# Designing a minibinder for a leucine-rich helical face on a phosphohydrolase

An aspartate stands out on this site, an acidic side chain beside an arginine on a surface otherwise rich in leucine. It belongs to a metal-dependent phosphohydrolase from Enterobacteriaceae, and the binder is a 64-residue minibinder. Every structure and every binding verdict below was computed by prediction, not measured.

Target sequence: MNLVDWQQRYEHWILTHHAQDDAAHDLSHFRRVWATATQLAAGEEVDRLVLLTACYFHDIVSLPKNHPERSRSSMMAAEKTLAILQSSFADFPAERYAAVSHAIEAHSFSAAIPPRTLEAKIVQDADRLESLGRLVWRASSPSPAP

Starting binder sequence: QKVFDIKGSSYYSDFLAELAEEIEEGELAEELEGFSVEDLIEFLNLAKKKGSITVEDFFKYLKQ

Backbone model:
């Protein structure tokens, strides 16, 4: 199974099982993070299946900024992702579970887990770059006059 | 002006965090007019060879 086939299966799963109010918007974010990660990984020796999987599931558990357990959301996302892989993607290579779990768990700065692998570093940077794009858009928008 | 080592523990994490902080503080309003994420990625890929970068380096890159 090639990487595009895995990507299409993940997108289908998210659209059909991810019970969020705006699943299409979330999917758009995951696609952009994957696209950015691919650009950062150009010329690098990475496990691209690990990278793809982490990009699509890193934010599968999302808590509001003021949520008292916000710092645990990336760990919860890592745990949920492994459960999804075991239940819905039985053909996923089990030897890659630890690398996927680490990349998701370490992606958020608030988790305070240093990324130890190149895949985890790229996911963190790609997610941060996506957030930066949104931040710049907001900061460059004119404020309403009083 | 902070200098960021982009070899070692993370490719760009500390640099991106500093850039985000400066943007949130409103210190870069004029510089943001040329900003795109695609330009930032291109800058970072070119800067890999140098081993270190600054926020000033990025905004000089944007103005070219």
């Amino acid at each position: 199974m090639n990487l595009v086939d895995w990507q299409q299966r993940y997108e289908h799963w998210i659209l059909t099982h991810h019970a969020q109010d705006d699943a299409a918007h979330d999917l758009s974010h995951f696609r952009r993070v994957w696209a950015t990660a691919t650009q950062l990984a150009a010329g690098e020796e990475v496990d691209r299946l690990v990278l793809l999987t982490a990009c699509y599931f890193h934010d599968i558990v999302s808590l509001p900024k003021n949520h008292p357990e916000r710092s645990r959301s990336s760990m919860m996302a890592a745990e949920k992702t492994l459960a999804i892989l075991q239940s819905s993607f039985a053909d996923f290579p089990a030897e890659r579970y630890a690398a996927v779990s680490h990349a998701i768990e370490a992606h958020s700065f608030s988790a305070a887990i240093p990324p130890r692998t190149l895949e985890a570093k790229i996911v963190q940077d790609a997610d941060r770059l996506e957030s930066l794009g949104r931040l710049v858009w907001r900061a460059s928008s004119p404020s309403p006059a009083p | 002006q902070k200098v960021f080592d982009i070899k070692g523990s993370s490719y760009y994490s500390d640099f991106l965090a500093e850039l985000a902080e400066e943007i949130e503080e409103g210190e870069l309003a004029e510089e943001l007019e040329g900003f795109s994420v695609e330009d930032l990625i291109e800058f970072l890929n070119l800067a890999k060879k140098k081993g270190s970068i600054t926020v000033e380096d990025f905004f000089k890159y944007l103005k070219q």

The aspartate is target Asp125. In the starting model, binder Tyr12 and Ser13 hydrogen-bonded to it through their backbones, and binder Leu16 packed against it and against target Arg128, Leu129 and Leu132. Further along binder helix 1, Leu19, Ile23 and Glu24 lay against target Leu132, Leu135 and Val136. Helix 2 placed Val37, Leu40 and Ile41 on target Leu129, and Lys48 formed a salt bridge with target Glu44.

## 1. A17H + E24F

With A17H + E24F, the binder was predicted to rank below the working design, which stayed unchanged. Binder Ala17, on helix 1, had only grazed target Arg128, and His17 did no more. Glu24, on the same helix, had packed on target Leu135, but Phe24 made only slight contact there. Binder Leu16, Ile23 and Phe35 also each lost a contact. The two larger side chains may have disturbed their neighbors, though the pair cannot be separated.

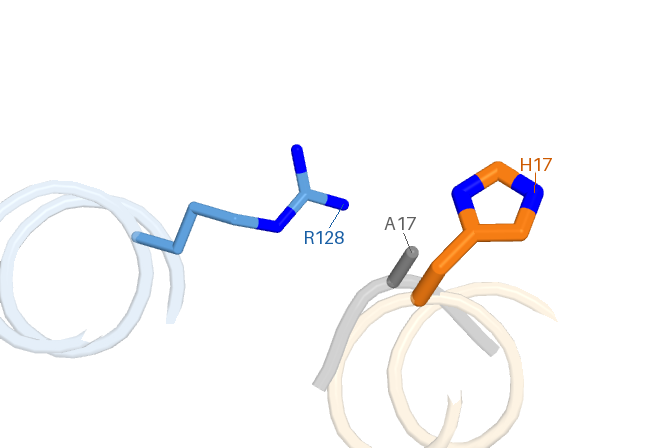
Close-up of A17H near target Arg128, with the old side chain in gray, the new one in orange and the target residue in blue. The close-ups each come from a single predicted structure, whose polar contacts are dashed; the description keeps to bonds found in a majority of the models.

## 2. I23L + G26R

Given I23L + G26R, the binder was predicted to bind the target worse, and neither mutation was kept. Ile23, on helix 1, had packed on target Leu135 and Val136; Leu23 only brushed Leu132. Position 26, in a loop, had no steady target contact before or after. Leucine is as greasy as isoleucine but shaped differently, which may be why it settled less well. Binder Leu40 and Leu44 gained leucine contacts, while Leu16 lost Asp125.

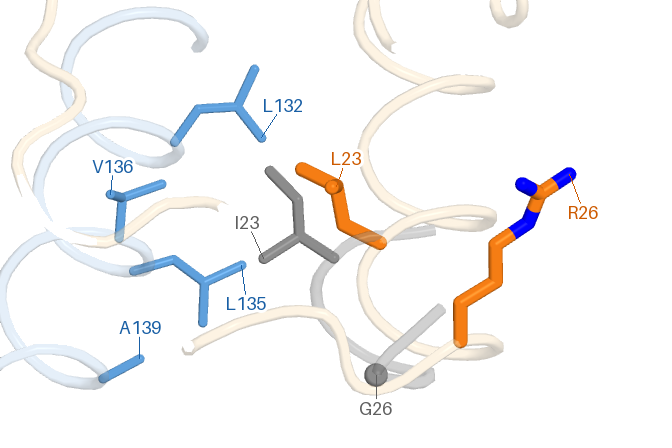
Close-up of I23L + G26R with target Leu132, Leu135, Val136 and Ala139.

## 3. L19N + E24D

The change was L19N + E24D, and its predicted effect was a much looser hold on the target, so the working design stood. Leu19, on helix 1, had packed on target Leu132, and Glu24 on Leu135. The variant had no reliably placed complex, so its new contacts cannot be read. A polar asparagine probably suits the greasy surface of Leu132 poorly, but the shorter acid at position 24 may have contributed.

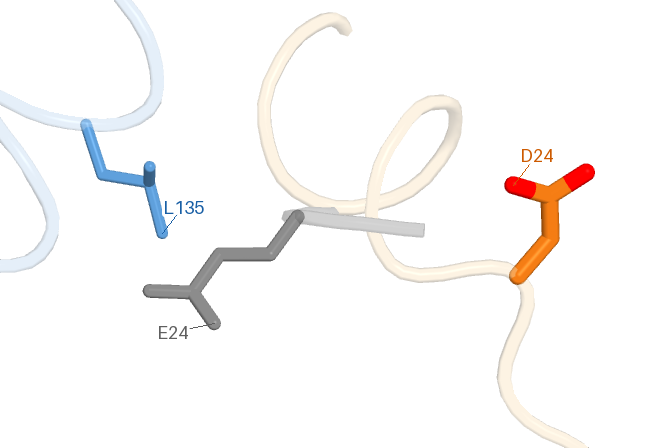
Close-up of E24D near target Leu135, with the variant laid onto the earlier design's pose.

## 4. L16F + E24V

With L16F + E24V, the binder was predicted to rank below the working design, which was retained. Phe16 still packed on target Asp125, Arg128, Leu129 and Leu132, just as Leu16 had. Val24 likewise kept Glu24's contact with Leu135, and binder Ile41 even gained one with target Leu40. The contacts do not explain the loss.

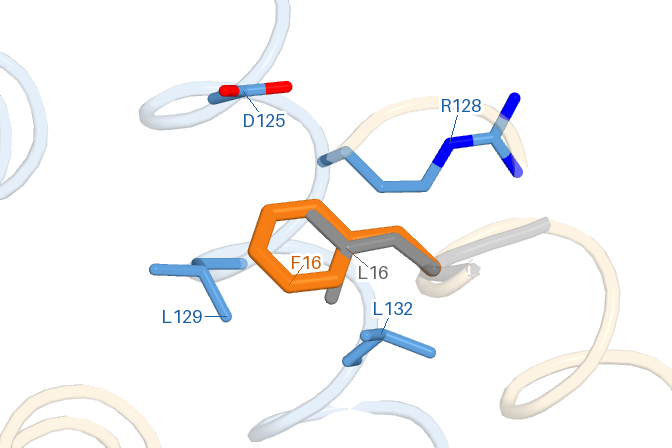
Close-up of L16F with target Asp125, Arg128, Leu129 and Leu132.

## 5. A17P

Given A17P, the binder was predicted to bind the target far worse, and alanine stayed. Ala17 had made only a marginal contact with target Arg128, so little was at stake in the interface itself. No dependable complex was predicted for the proline variant. Proline fits poorly within a helix, so the likelier problem was damage to helix 1, which carries much of the binding surface.

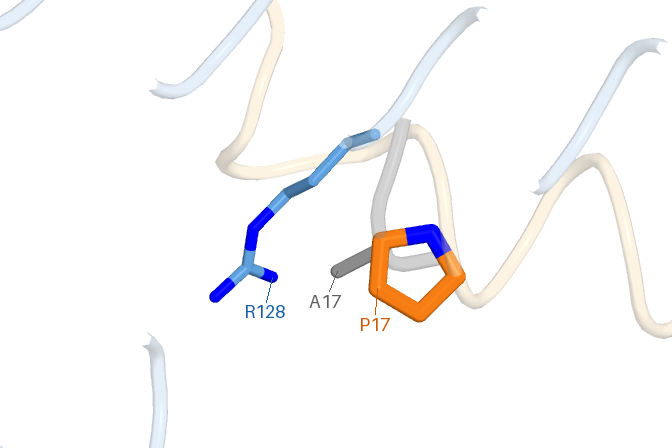
Close-up of A17P near target Arg128.

## 6. A29Q

The change was A29Q, and its predicted effect was a tighter hold on the target, so Gln29 joined the working design. This loop residue had no steady contact with the target as alanine and none as glutamine. The interface therefore offers no explanation. The polar side chain may simply suit an exposed loop, but that is a guess.

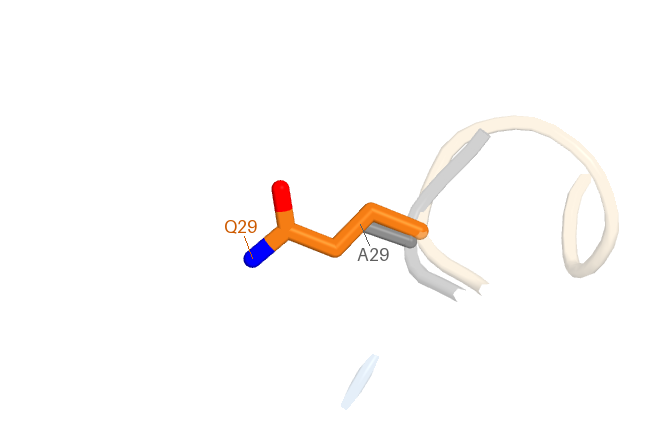
Close-up of A29Q, with no target residue close enough to be drawn.

## 7. L16R

With L16R, the binder was predicted to rank far below the working design, and Leu16 was kept. In that design, Leu16 packed on target Asp125, Arg128 and Leu129. The arginine variant gave no trustworthy placement on the target. Asp125 might seem to invite a positive charge, but Arg128 carries the same charge as the newcomer and Leu129 offers it nothing polar, a likely reason for the failure.

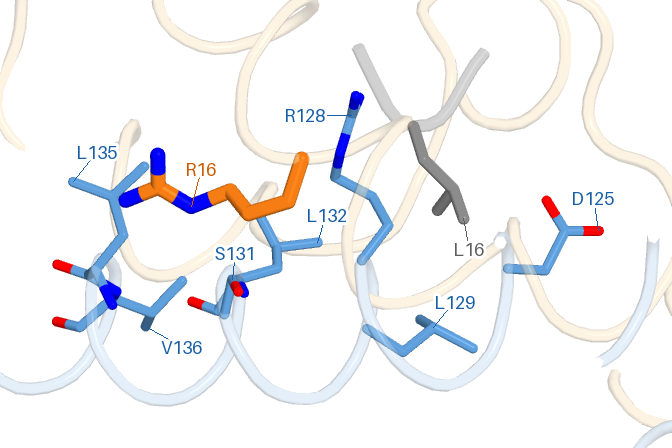
Close-up of L16R, laid onto the earlier design's pose, with target residues including Asp125, Arg128, Leu129 and Leu132.

## 8. L19F + I41V

Given L19F + I41V, the binder was predicted to bind the target better, and both mutations were carried forward. Phe19 kept Leu19's packing on target Leu132. On helix 2, Ile41 had packed on target Thr36 and Gln39; the smaller Val41 packed on Gln39, Leu40 and Leu129. Nearby, binder Ile23 gained Leu132, and the backbone of binder Glu38 hydrogen-bonded to Gln39. The greasier contacts may have helped, but the credit cannot be divided between the two mutations.

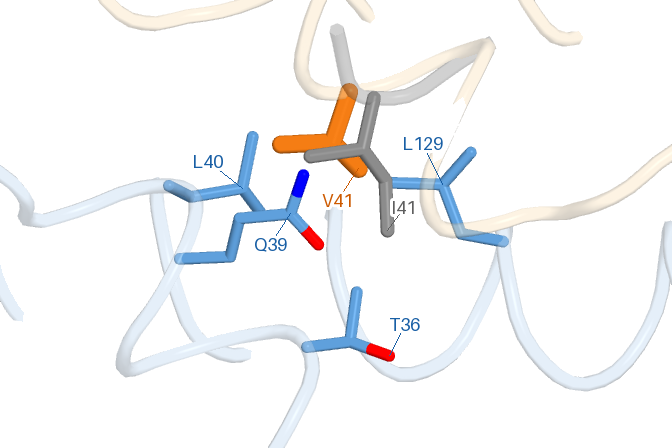
Close-up of I41V with target Thr36, Gln39, Leu40 and Leu129.

## 9. E38T + N45L

The change was E38T + N45L, and its predicted effect was a tighter hold on the target, so both mutations were kept. Thr38, on helix 2, preserved the hydrogen bond to target Gln39, as might be expected of a bond made by the binder's backbone. Asn45 had used its side chain to hydrogen-bond to the backbone of Gln39; Leu45 gave that up for light contact with Gln39 and Leu40. Greasy surface near Leu40 may have repaid the lost bond, though the two mutations were not tested apart.

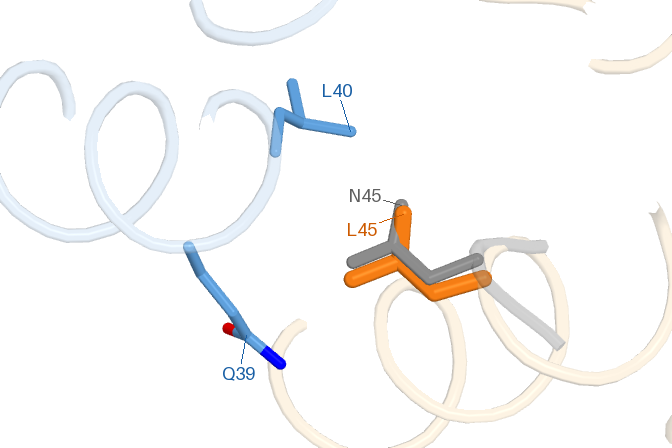
Close-up of N45L with target Gln39 and Leu40.

## 10. I23L + L32F

With I23L + L32F, the binder was predicted to rank far below the working design, which was left as it was. Ile23 had packed on target Leu132 and Leu135; Leu23 shifted to Leu135 and Val136. Leu32, in a loop, had packed on Val136, but Phe32 held no steady contact. The larger aromatic ring may not have fitted there, although the change at position 23 could also have contributed.

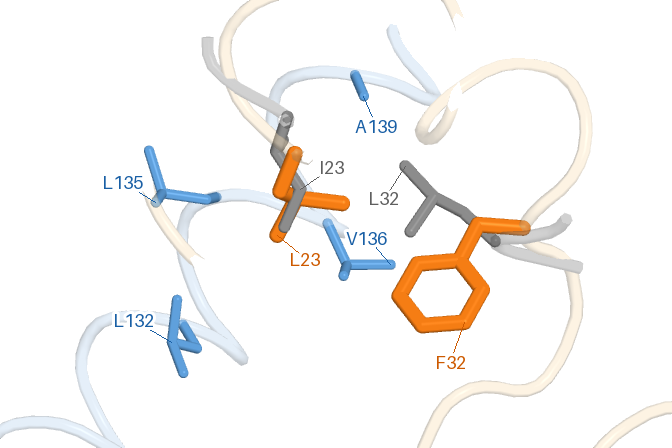
Close-up of I23L + L32F with target Leu132, Leu135, Val136 and Ala139.

## 11. S10G + E24D

Given S10G + E24D, the binder was predicted to bind the target far worse, and neither mutation was kept. Ser10, in a loop, had hydrogen-bonded to target Glu44. Glycine has no side chain to replace that bond, and Gly10 only skimmed Asp125. Asp24 also touched Leu135 more weakly than Glu24 had. Binder Ile23 and Phe35 both lost Leu132, so the damage cannot be assigned to one mutation.

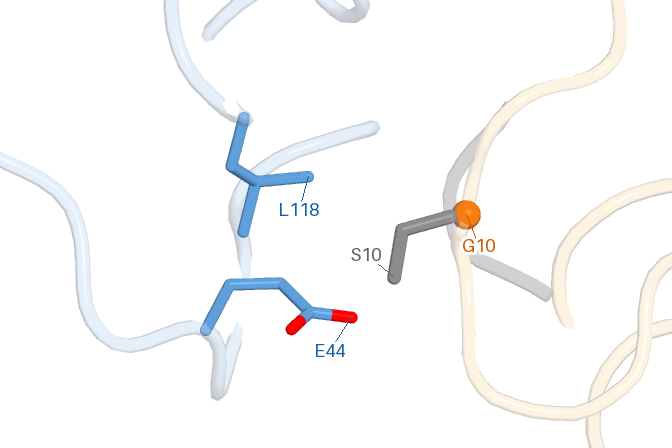
Close-up of S10G with target Glu44 and Leu118.

## 12. A17L + L32M

The change was A17L + L32M, and its predicted effect was a much looser hold on the target, so it was dropped. Locally, little looked wrong: Leu17 packed on target Arg128, where Ala17 had scarcely reached, and Met32 kept Leu32's contact with Val136. Binder Leu16 gained Leu132, but Ile23 and Phe35 lost it. The bulkier Leu17 may have shifted helix 1, though the contacts do not settle the matter.

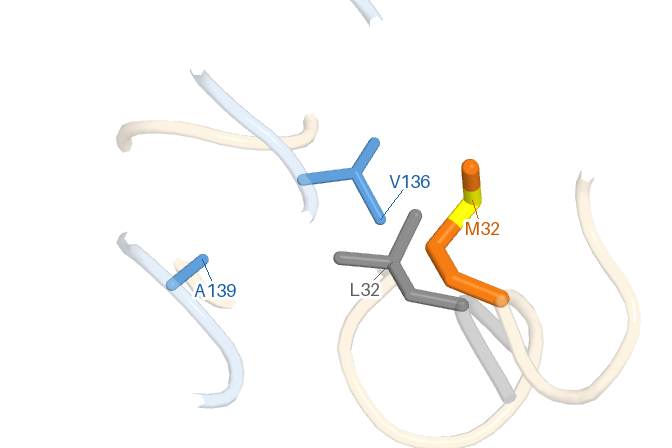
Close-up of L32M with target Val136 and Ala139.

## 13. E24A + L40T

With E24A + L40T, the binder was predicted to rank far below the working design, and both original residues stayed. Ala24 was too short to keep Glu24's packing on target Leu135. On helix 2, Thr40 still packed on Leu129, as Leu40 had, but it is smaller and more polar, and probably a weaker partner for leucine. Binder Ile23 and Phe35 again lost Leu132. The shares of the two mutations remain unknown.

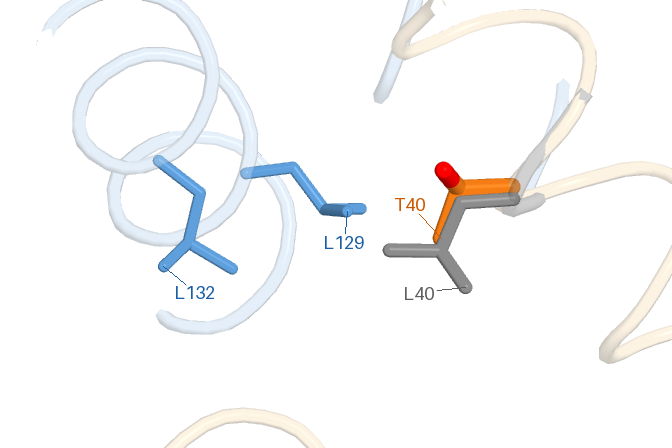
Close-up of L40T with target Leu129 and Leu132.

## 14. I23M

Given I23M, the binder was predicted to bind the target far worse, and Ile23 was retained. This time the mutation stood alone. Met23 packed on target Leu135 and Val136, giving up Ile23's contact with Leu132. Binder Phe35 lost Leu132 too, and Thr38 lost its backbone hydrogen bond to Gln39. Methionine is greasy but long and flexible, so it may have filled this spot less neatly.

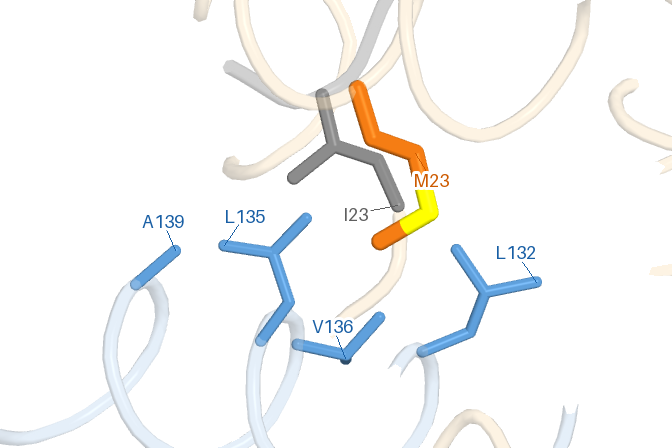
Close-up of I23M with target Leu132, Leu135, Val136 and Ala139.

## 15. V41L

The change was V41L, and its predicted effect was a much looser hold on the target, so Val41 remained. Leu41 packed on target Gln39 and Leu40, exactly as valine had. The one recorded loss was the backbone hydrogen bond from binder Thr38 to Gln39. The extra bulk of leucine may have pushed helix 2 slightly out of place, but the contacts only hint at this.

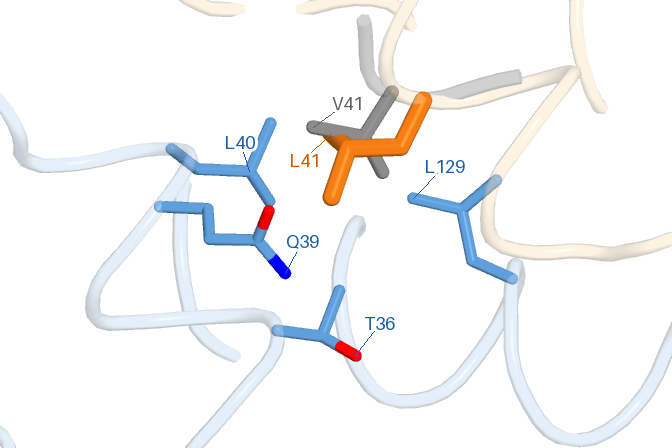
Close-up of V41L with target Thr36, Gln39, Leu40 and Leu129.

## 16. Y11I + T38E

With Y11I + T38E, the binder was predicted to rank far below the working design, which again stood. Tyr11, in a loop, had packed on target Pro115, Lys121, Gln124 and Asp125 and hydrogen-bonded to Gln124. Ile11 kept only a faint contact with Asp125, and having no polar group, it could not replace the bond. Glu38 lost the backbone hydrogen bond to Gln39, although glutamate had supported it in an earlier design. Losing Tyr11 looks the more costly, but that is an inference.

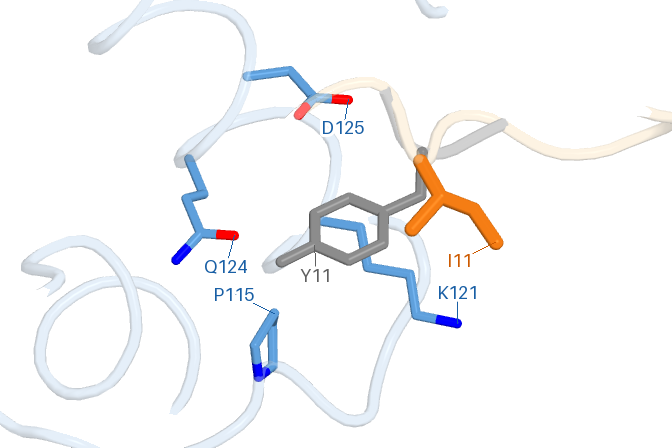
Close-up of Y11I with target Pro115, Lys121, Gln124 and Asp125.

## The best design

The best design was the one reached with E38T + N45L, which also carried A29Q, L19F and I41V. It was predicted to bind far better than the starting binder.

Final binder sequence: QKVFDIKGSSYYSDFLAEFAEEIEEGELQEELEGFSVTDLVEFLLLAKKKGSITVEDFFKYLKQ

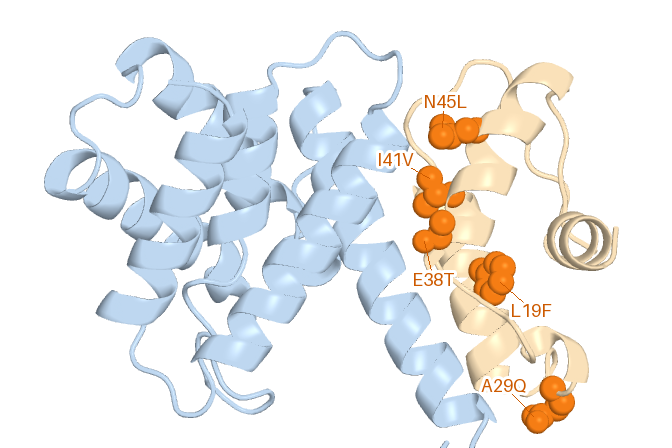
The whole final complex, with the target in pale blue, the binder in pale orange and the side chains that differ from the start as orange spheres.

## What this target wants from a binder

The predictions favor a greasy helix 1 against target Leu129, Leu132, Leu135 and Val136. Position 16 should stay leucine: arginine alone was predicted to be far worse, and phenylalanine lost in a pair. Position 23 favors isoleucine, since methionine failed alone and leucine failed in two pairs. Position 19 accepted phenylalanine in a winning pair, while asparagine appeared in a losing one. Position 17 is best kept as alanine, and proline there should be avoided.

Glu24 is worth keeping, with some doubt: every replacement lost, but always alongside another mutation. The same caution applies to Leu32 and Leu40, where greasy side chains face Val136 and Leu129.

On helix 2, position 41 favors valine over the bulkier leucine, and Leu45 came in with a winning pair. At the polar edge, Tyr11 and Ser10 appear valuable for reaching Gln124 and Glu44, though each was tested only in a pair. Lys48, which pairs its positive charge with Glu44, was never varied and is sensibly left alone. Finally, Gln29 is a reminder that a residue can improve the prediction without touching the target.